# Refining a nanobody against 5'-methylthioadenosine/S-adenosylhomocysteine nucleosidase

The starting design is a nanobody modelled against 5'-methylthioadenosine/S-adenosylhomocysteine nucleosidase from Citrobacter farmeri. Every structure and binding outcome here is a prediction, with no measured affinity behind it.

Target sequence: MLQQAIHADLNILDTVIAKEIGYHDVAEEILTEYPPWMDSSFFTVDAGLLSGLIESNAHDPSVVVGRMATGEKFIDNHGREDIIASCNPLCVDMETASIVHVCYINRIPFSAIRTISDTPKESGNEVFKKNCQCAGKKSVIVLRRYLDSILIIKP

Starting nanobody: QVQLQESGGGLVQAGGSLRLSCAASGSSSPIYYMGWYRQAPGKQRELVAHSVESSRTNYADSVKGRFTISRDNAKNTVYLQMNSLKPEDTAVYYCNAIDLEGDYYGKHYWGQGTQVTVSS

The predicted pose of the binder on its target:
């Protein structure tokens, strides 16, 4: 859906492969001192999926690796500063951590790929509408490179 | 900030051997991904070989059995031993690295390249 860049160097249509995923609006203690008793406030992705995605996309400078965060709101410039101070992610969205949380509890290997559709410099409803479809297509390209590397998909 | 320096390129006769080195500076930890790409005139840059976490390696089909990638983590240096060289191996060879150190960002690094020329 909406994928907002937090790191200043990310551009629209850059793709983030998650190294770790967390909430930016949930206190760390909720995750570490209660079920599921995590070691930190971040869900670490599956190492095999991470390495496969990195290796199949290593040639493409528009594909980067890093931290994702999830929260309940669209983020403006002030909210961006708070998120940077809290957990300093590359990008934010409104859904990824909740999905990954379920995977974590159920011991299901997970990964995430998110393509930027909104930046601090190019944001708003018109920018989102313009970039949303292209961002989806870019995510498919990045994923397909990995899938082709592990599957025999030949004409 | 990581900087990559390739060395070991040159002119060699077909059937000969060369060993490329890529030294990474600016990181005190072993680098997650190090690899070799090459680009011949008029062609796109292509993967030759890579090493992930110092133990997993992969090779392009065109170089399997002839090229060997290896690492020295103490020196943060990756090597490419190139044997049985063919004129088709002529290209500029580039070192590539992805460093996952730090809390949240894997940065892409490229060297300036080293020329390998294989004469018939």

Numbering runs sequentially along each chain, without an antibody scheme, and replacements always refer to the binder.

CDR1 and CDR2 face a target helix. Binder Y32 rests against target I54, binder Y33, H50 and V52 gather around target E55, and binder R56 hydrogen-bonds to target S51. Framework Y37 meets target H59. CDR3 stretches from target A58 across a neighbouring strand, where binder G106 pairs its backbone with target V65, and out to target K19 and L90. This design is the first running best.

## Trial 1: S28D + K107R + H108F

These replacements give a large predicted gain. In CDR3, H108 hydrogen-bonded to the backbone of target A58 and V63, whereas F108 lies against target I54 and A58, a nonpolar patch that plausibly suits a phenyl ring. K107 had no lasting contact, but R107 forms a salt bridge with target D14, hydrogen-bonds to the backbone of target D9 and P61, and touches target V64. Position 28 in CDR1 stays out of contact. The CDR3 changes are the likelier contributors, though neither is tested alone. All three carry forward into the running best.

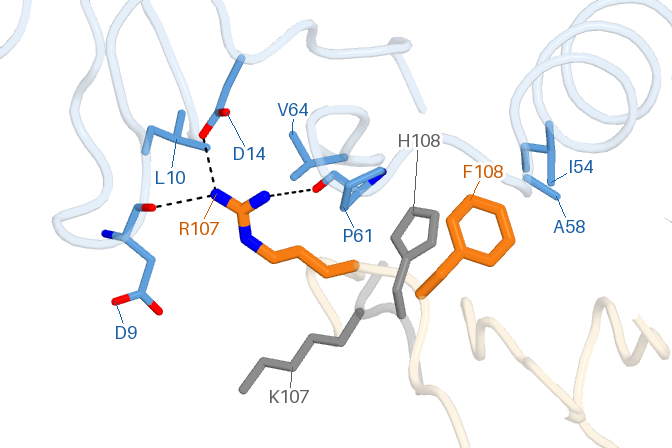
H108F and K107R near target D9, D14, I54 and A58, with old side chains gray, new ones orange and target residues blue. These views use one predicted model apiece and draw its polar contacts as dashes; the description keeps to bonds found in a majority of the models.

## Trial 2: Y33L + R56I + Y105Q

This combination is predicted to diminish binding. In CDR1, Y33 covered target E55 and A58, while the smaller leucine only grazes the helix. In CDR2, isoleucine cannot reproduce R56's hydrogen bond to target S51 or its salt bridge with target E55. Q105 in CDR3 still touches target L90, so the loss probably arises along the helix. The running best stands.

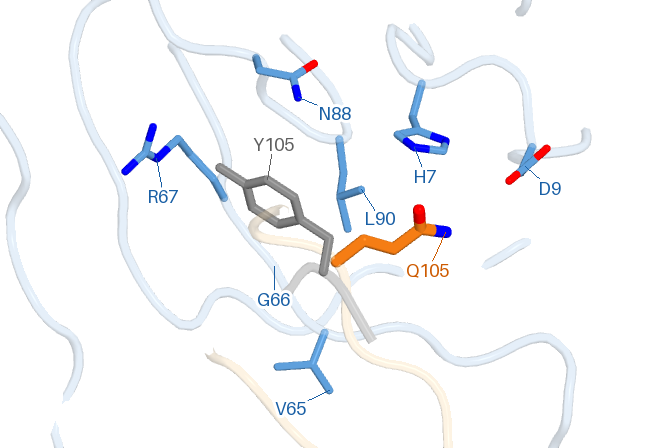
Y105Q near target H7, D9, R67 and L90.

## Trial 3: Y33I + Y105T + F108L

A large predicted loss follows. Each replacement removes an aromatic ring: Y33 from target E55 and A58, Y105 from target L90, and F108 from target I54 and A58. The smaller side chains may cover these surfaces poorly, but the variant cannot be placed reliably enough to tell. It is discarded.

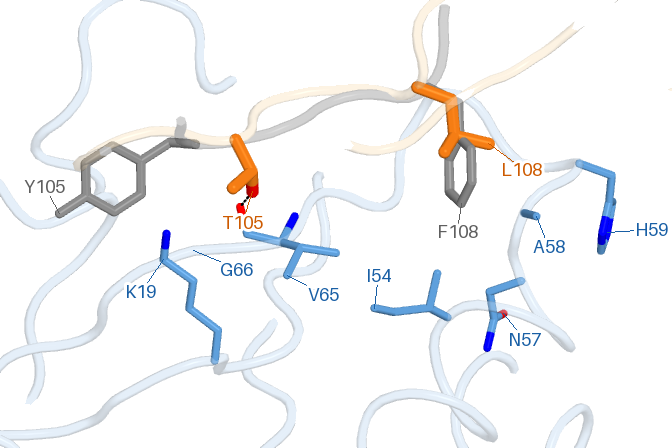
Y105T and F108L near target I54, A58 and V65.

## Trial 4: H50K + N96I + Y105L

Predicted binding drops sharply, and the running best is unchanged. H50 in CDR2 lay against target E55, and Y105 against target L90. N96 in CDR3 hydrogen-bonded to the backbone of target A58, which an isoleucine side chain cannot do. Lysine might seem a good partner for E55, but no dependable binding arrangement emerges to support that idea.

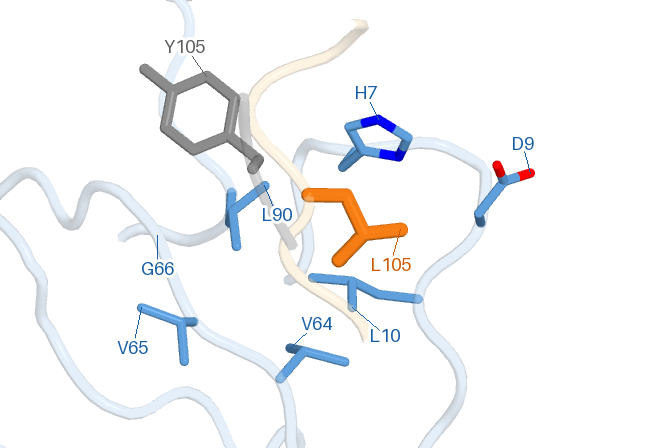
Y105L near target H7, D9, V64 and L90.

## Trial 5: L100A + G102D + F108Y

These CDR3 replacements are predicted to diminish binding greatly and are dropped. Alanine shortens L100, which touched target K19 and V65. Tyrosine adds a hydroxyl to the ring lying against target I54 and A58, and aspartate may constrain the loop at G102, which had no lasting contact. The variant's position is too uncertain to separate these possibilities.

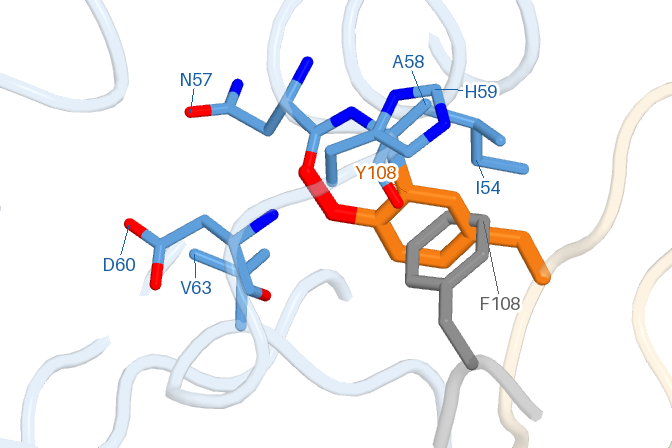
F108Y near target I54, N57, A58 and V63.

## Trial 6: L100A + Y105H + F108V

The result is a large predicted loss, so nothing carries forward. All three side chains shrink, from residues that met target K19 and V65, L90, and I54 and A58, respectively. Reduced nonpolar coverage is a reasonable explanation, although no trustworthy model of the complex confirms it.

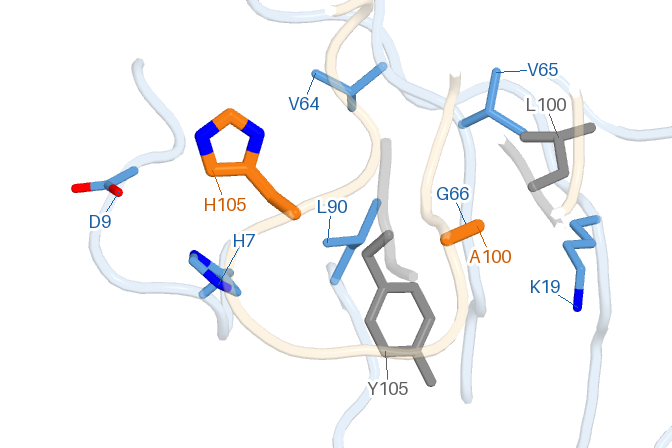
Y105H and L100A near target K19, V64, V65 and L90.

## Trial 7: Y59Q + G106M + F108W

This set is predicted to diminish binding severely and is set aside. Y59 in CDR2 had no regular contact. Methionine adds a long side chain where G106 paired with target V65, and tryptophan enlarges the ring beside target I54 and A58. Crowding is possible, but the new contacts cannot be determined.

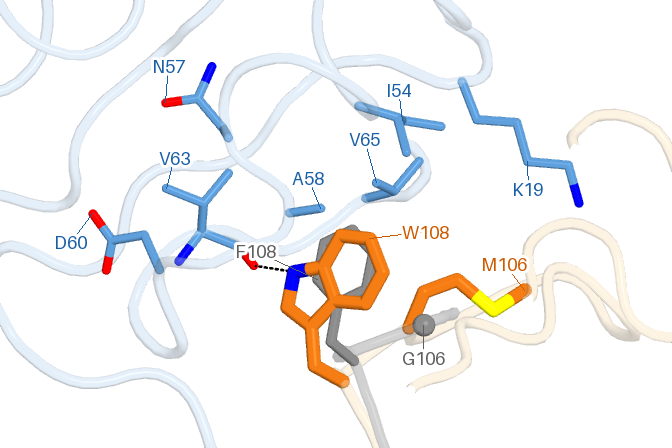
F108W and G106M near target K19, I54, A58 and V65.

## Trial 8: V52I + N58K + G106D

Together these bring a predicted loss. In CDR2, I52 touches target S51 where valine touched target E55, and K58 forms a salt bridge with E55 where asparagine had no lasting contact. D106 keeps the backbone pairing with target V65 and adds a salt bridge to target K19. The contacts do not explain the loss, though exposed charge pairs often repay little of the cost of shedding water. The running best remains.

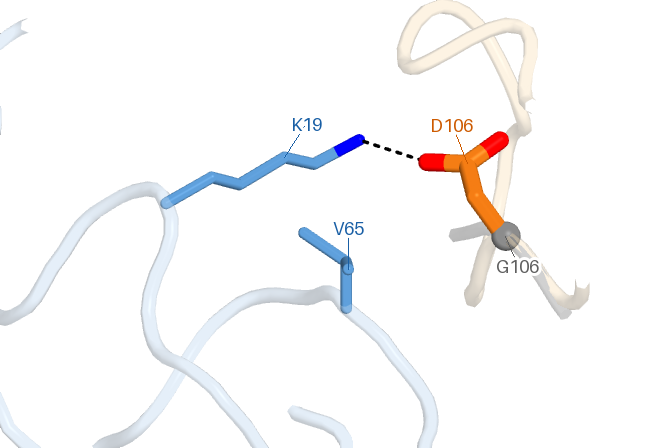
G106D beside target K19 and V65.

## Trial 9: R56H + L100E + F108Y

The predicted loss is large. Histidine lacks the reach and dependable charge of R56, which engaged target S51 and E55. Glutamate puts a charge where L100 met target V65 and K19, and tyrosine makes the ring beside target I54 more polar. With no credible placement to show which matters, the variant is left behind.

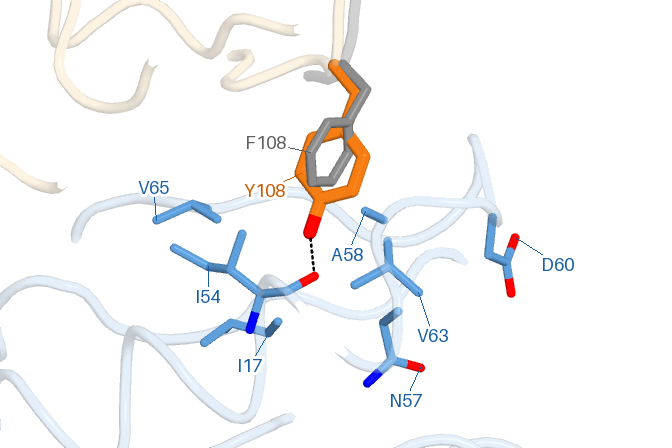
F108Y near target I54, A58, D60 and V65.

## Trial 10: Y32R + N58W + Y105R

Binding is predicted to diminish markedly, and these replacements are not kept. Arginines displace the rings that lay against target I54 and L90, while tryptophan adds bulk at N58, previously out of steady contact. Charged groups may suit those nonpolar partners poorly, but the modelled complex is too uncertain to check.

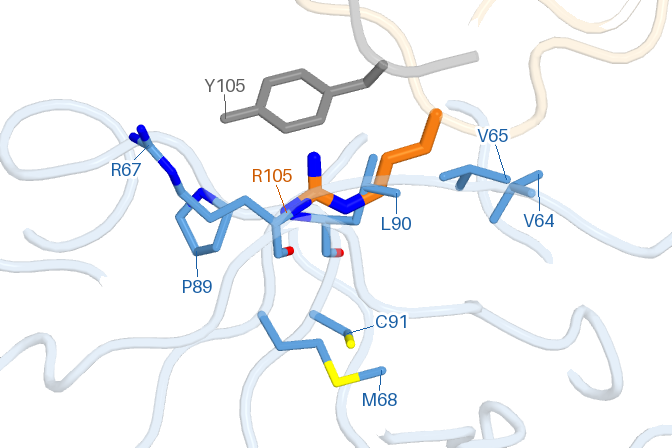
Y105R near target V64, R67 and L90, with the variant laid onto the earlier design's pose.

## Trial 11: Y32H + Y33W + R56N

This variant shows a large predicted loss and is dropped. All three positions face the target helix: the ring beside target I54 shrinks, the ring over target E55 and A58 grows, and asparagine removes the charge that paired with E55. No reliable pose shows which change is responsible.

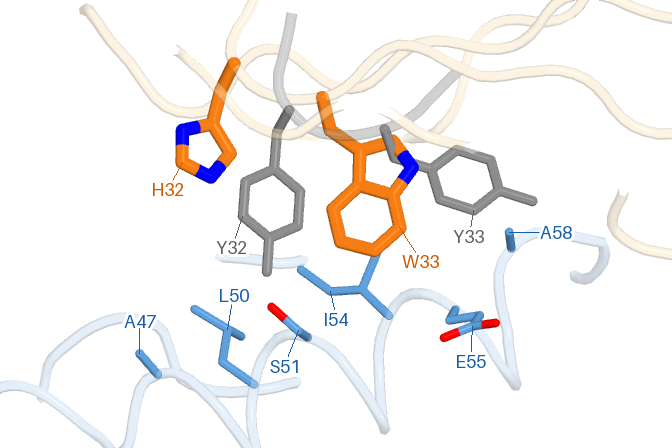
Y33W and Y32H near target S51, I54, E55 and A58.

## Trial 12: Y33N + N58F + R107N

A steep predicted loss leaves the running best in place. Short asparagines replace Y33, which covered target E55 and A58, and R107, which reached target D9, D14 and P61. Phenylalanine adds a ring at position 58. Lost coverage and reach could explain the result, but where the variant sits is unresolved.

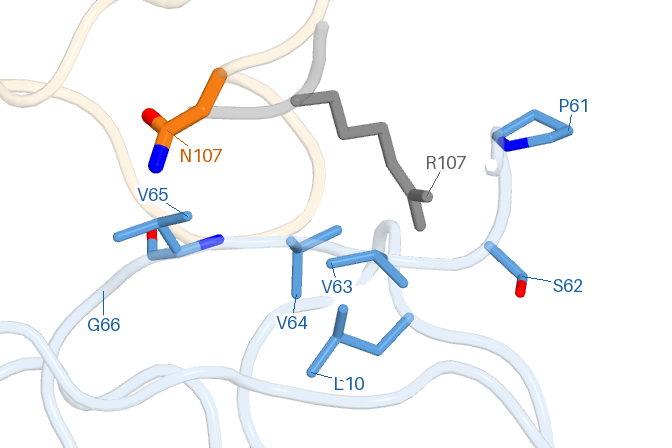
R107N near target L10, P61 and V64, with the variant laid onto the earlier design's pose.

## Trial 13: T57L + I98R + Y105Q

These replacements are predicted to diminish binding heavily and are discarded. T57 in CDR2 had no lasting contact, while I98 in CDR3 touched target V65, an unpromising partner for arginine's charge. The new pose is unreliable, but Y105Q retained contact with target L90 in trial 2, which casts some suspicion on I98R.

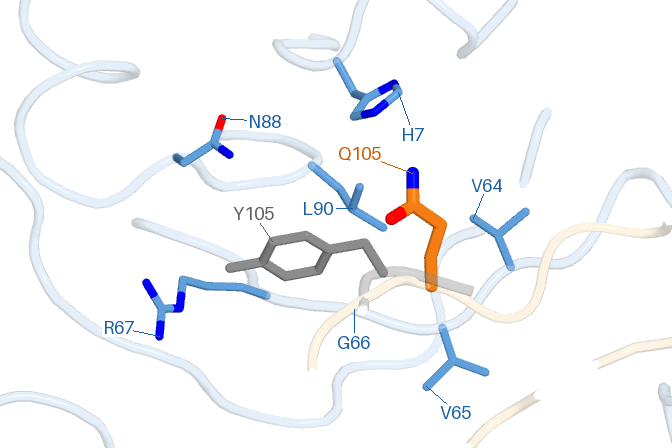
Y105Q near target V64, R67, N88 and L90.

## Trial 14: Y32H + I98L + G106I

This combination is predicted to boost binding. H32 preserves tyrosine's contact with target I54 and adds a hydrogen bond to target S51. Position 98 shifts from target V65 to I54, as does the unchanged binder L100. I106 keeps glycine's backbone pairing with V65 and now lays a side chain against it, while binder R107 loses its salt bridge with target D14.

Better shared coverage of I54 and V65 may account for the gain. Y32H also appeared in trial 11, so its companions evidently matter. All three replacements join the running best.

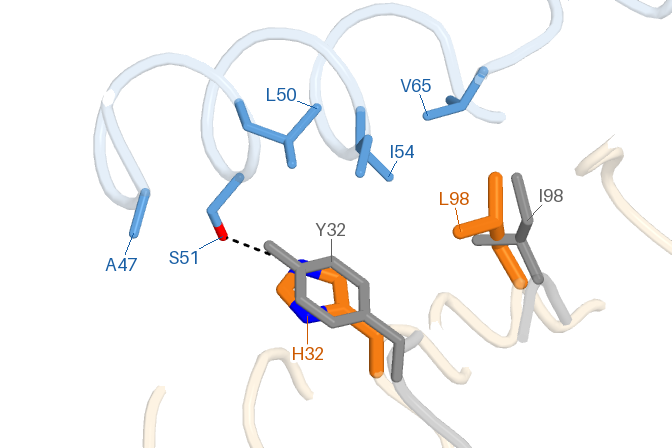
Y32H and I98L near target L50, S51, I54 and V65.

## Trial 15: H50N + Y105R + F108M

The outcome is a large predicted loss, with the nanobody in a different pose. Position 50 trades contact with target E55 for a hydrogen bond to target S51. Y105, which by now spanned target H7, D9, V64 and L90, becomes an arginine that only brushes target D9 and P61. M108 meets target E55 and A58, giving up phenylalanine's contact with target I54 and N57. Removing both CDR3 rings may destabilize the earlier arrangement. The variant is not kept.

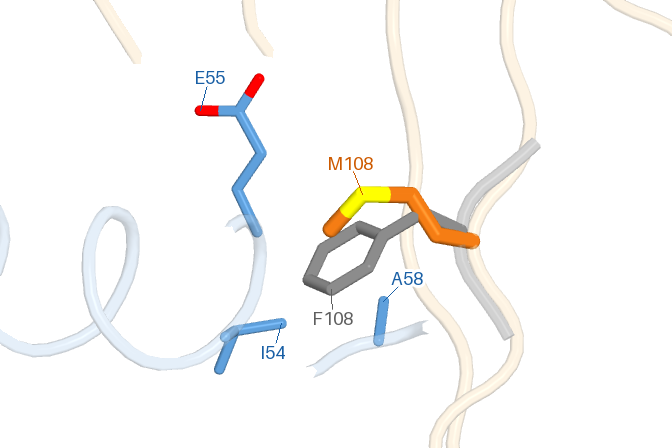
F108M near target I54, E55 and A58, with the old binder laid onto the new pose.

## The overall best design

The best design comes from trial 14 and carries S28D + Y32H + I98L + G106I + K107R + H108F. It shows a large predicted gain over the start, with a confidently modelled interface.

Final nanobody: QVQLQESGGGLVQAGGSLRLSCAASGSDSPIHYMGWYRQAPGKQRELVAHSVESSRTNYADSVKGRFTISRDNAKNTVYLQMNSLKPEDTAVYYCNALDLEGDYYIRFYWGQGTQVTVSS

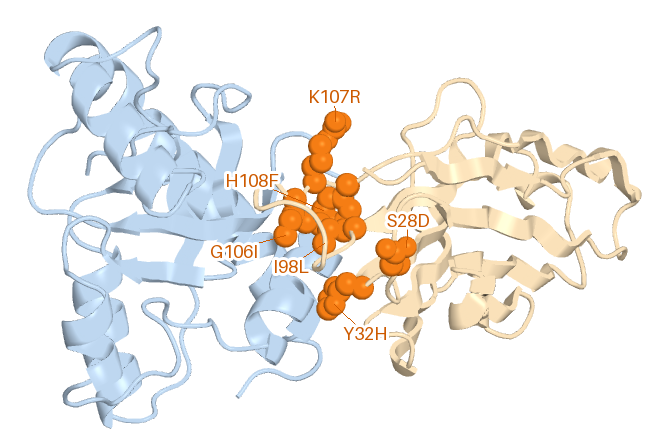
The whole final complex, with the target pale blue, the binder pale orange and side chains that differ from the start as orange spheres.

## What this target wants from a binder

Because replacements come in groups, these preferences are inferences. The predictions favor nonpolar coverage of target I54 and A58 by binder L98, L100 and F108. On the neighbouring strand, they favor backbone pairing with target V65, supported by isoleucine at binder position 106.

Along the helix, they favor polar partners: binder H32 and R56 for target S51, and binder R56 and N58 for target E55. Binder N96 supplies a hydrogen bond to the backbone of target A58. Tyrosines suit the broader surfaces, with binder Y33 over the helix and Y105 across target H7, D9, V64 and L90. Binder R107 is retained, but has no steady contact in the final model.

The predictions argue against replacing binder Y33, R56, L100, Y105 or F108, since every variant that does so fares worse. They also discourage placing charge against the nonpolar patches or counting on extra salt bridges to improve binding.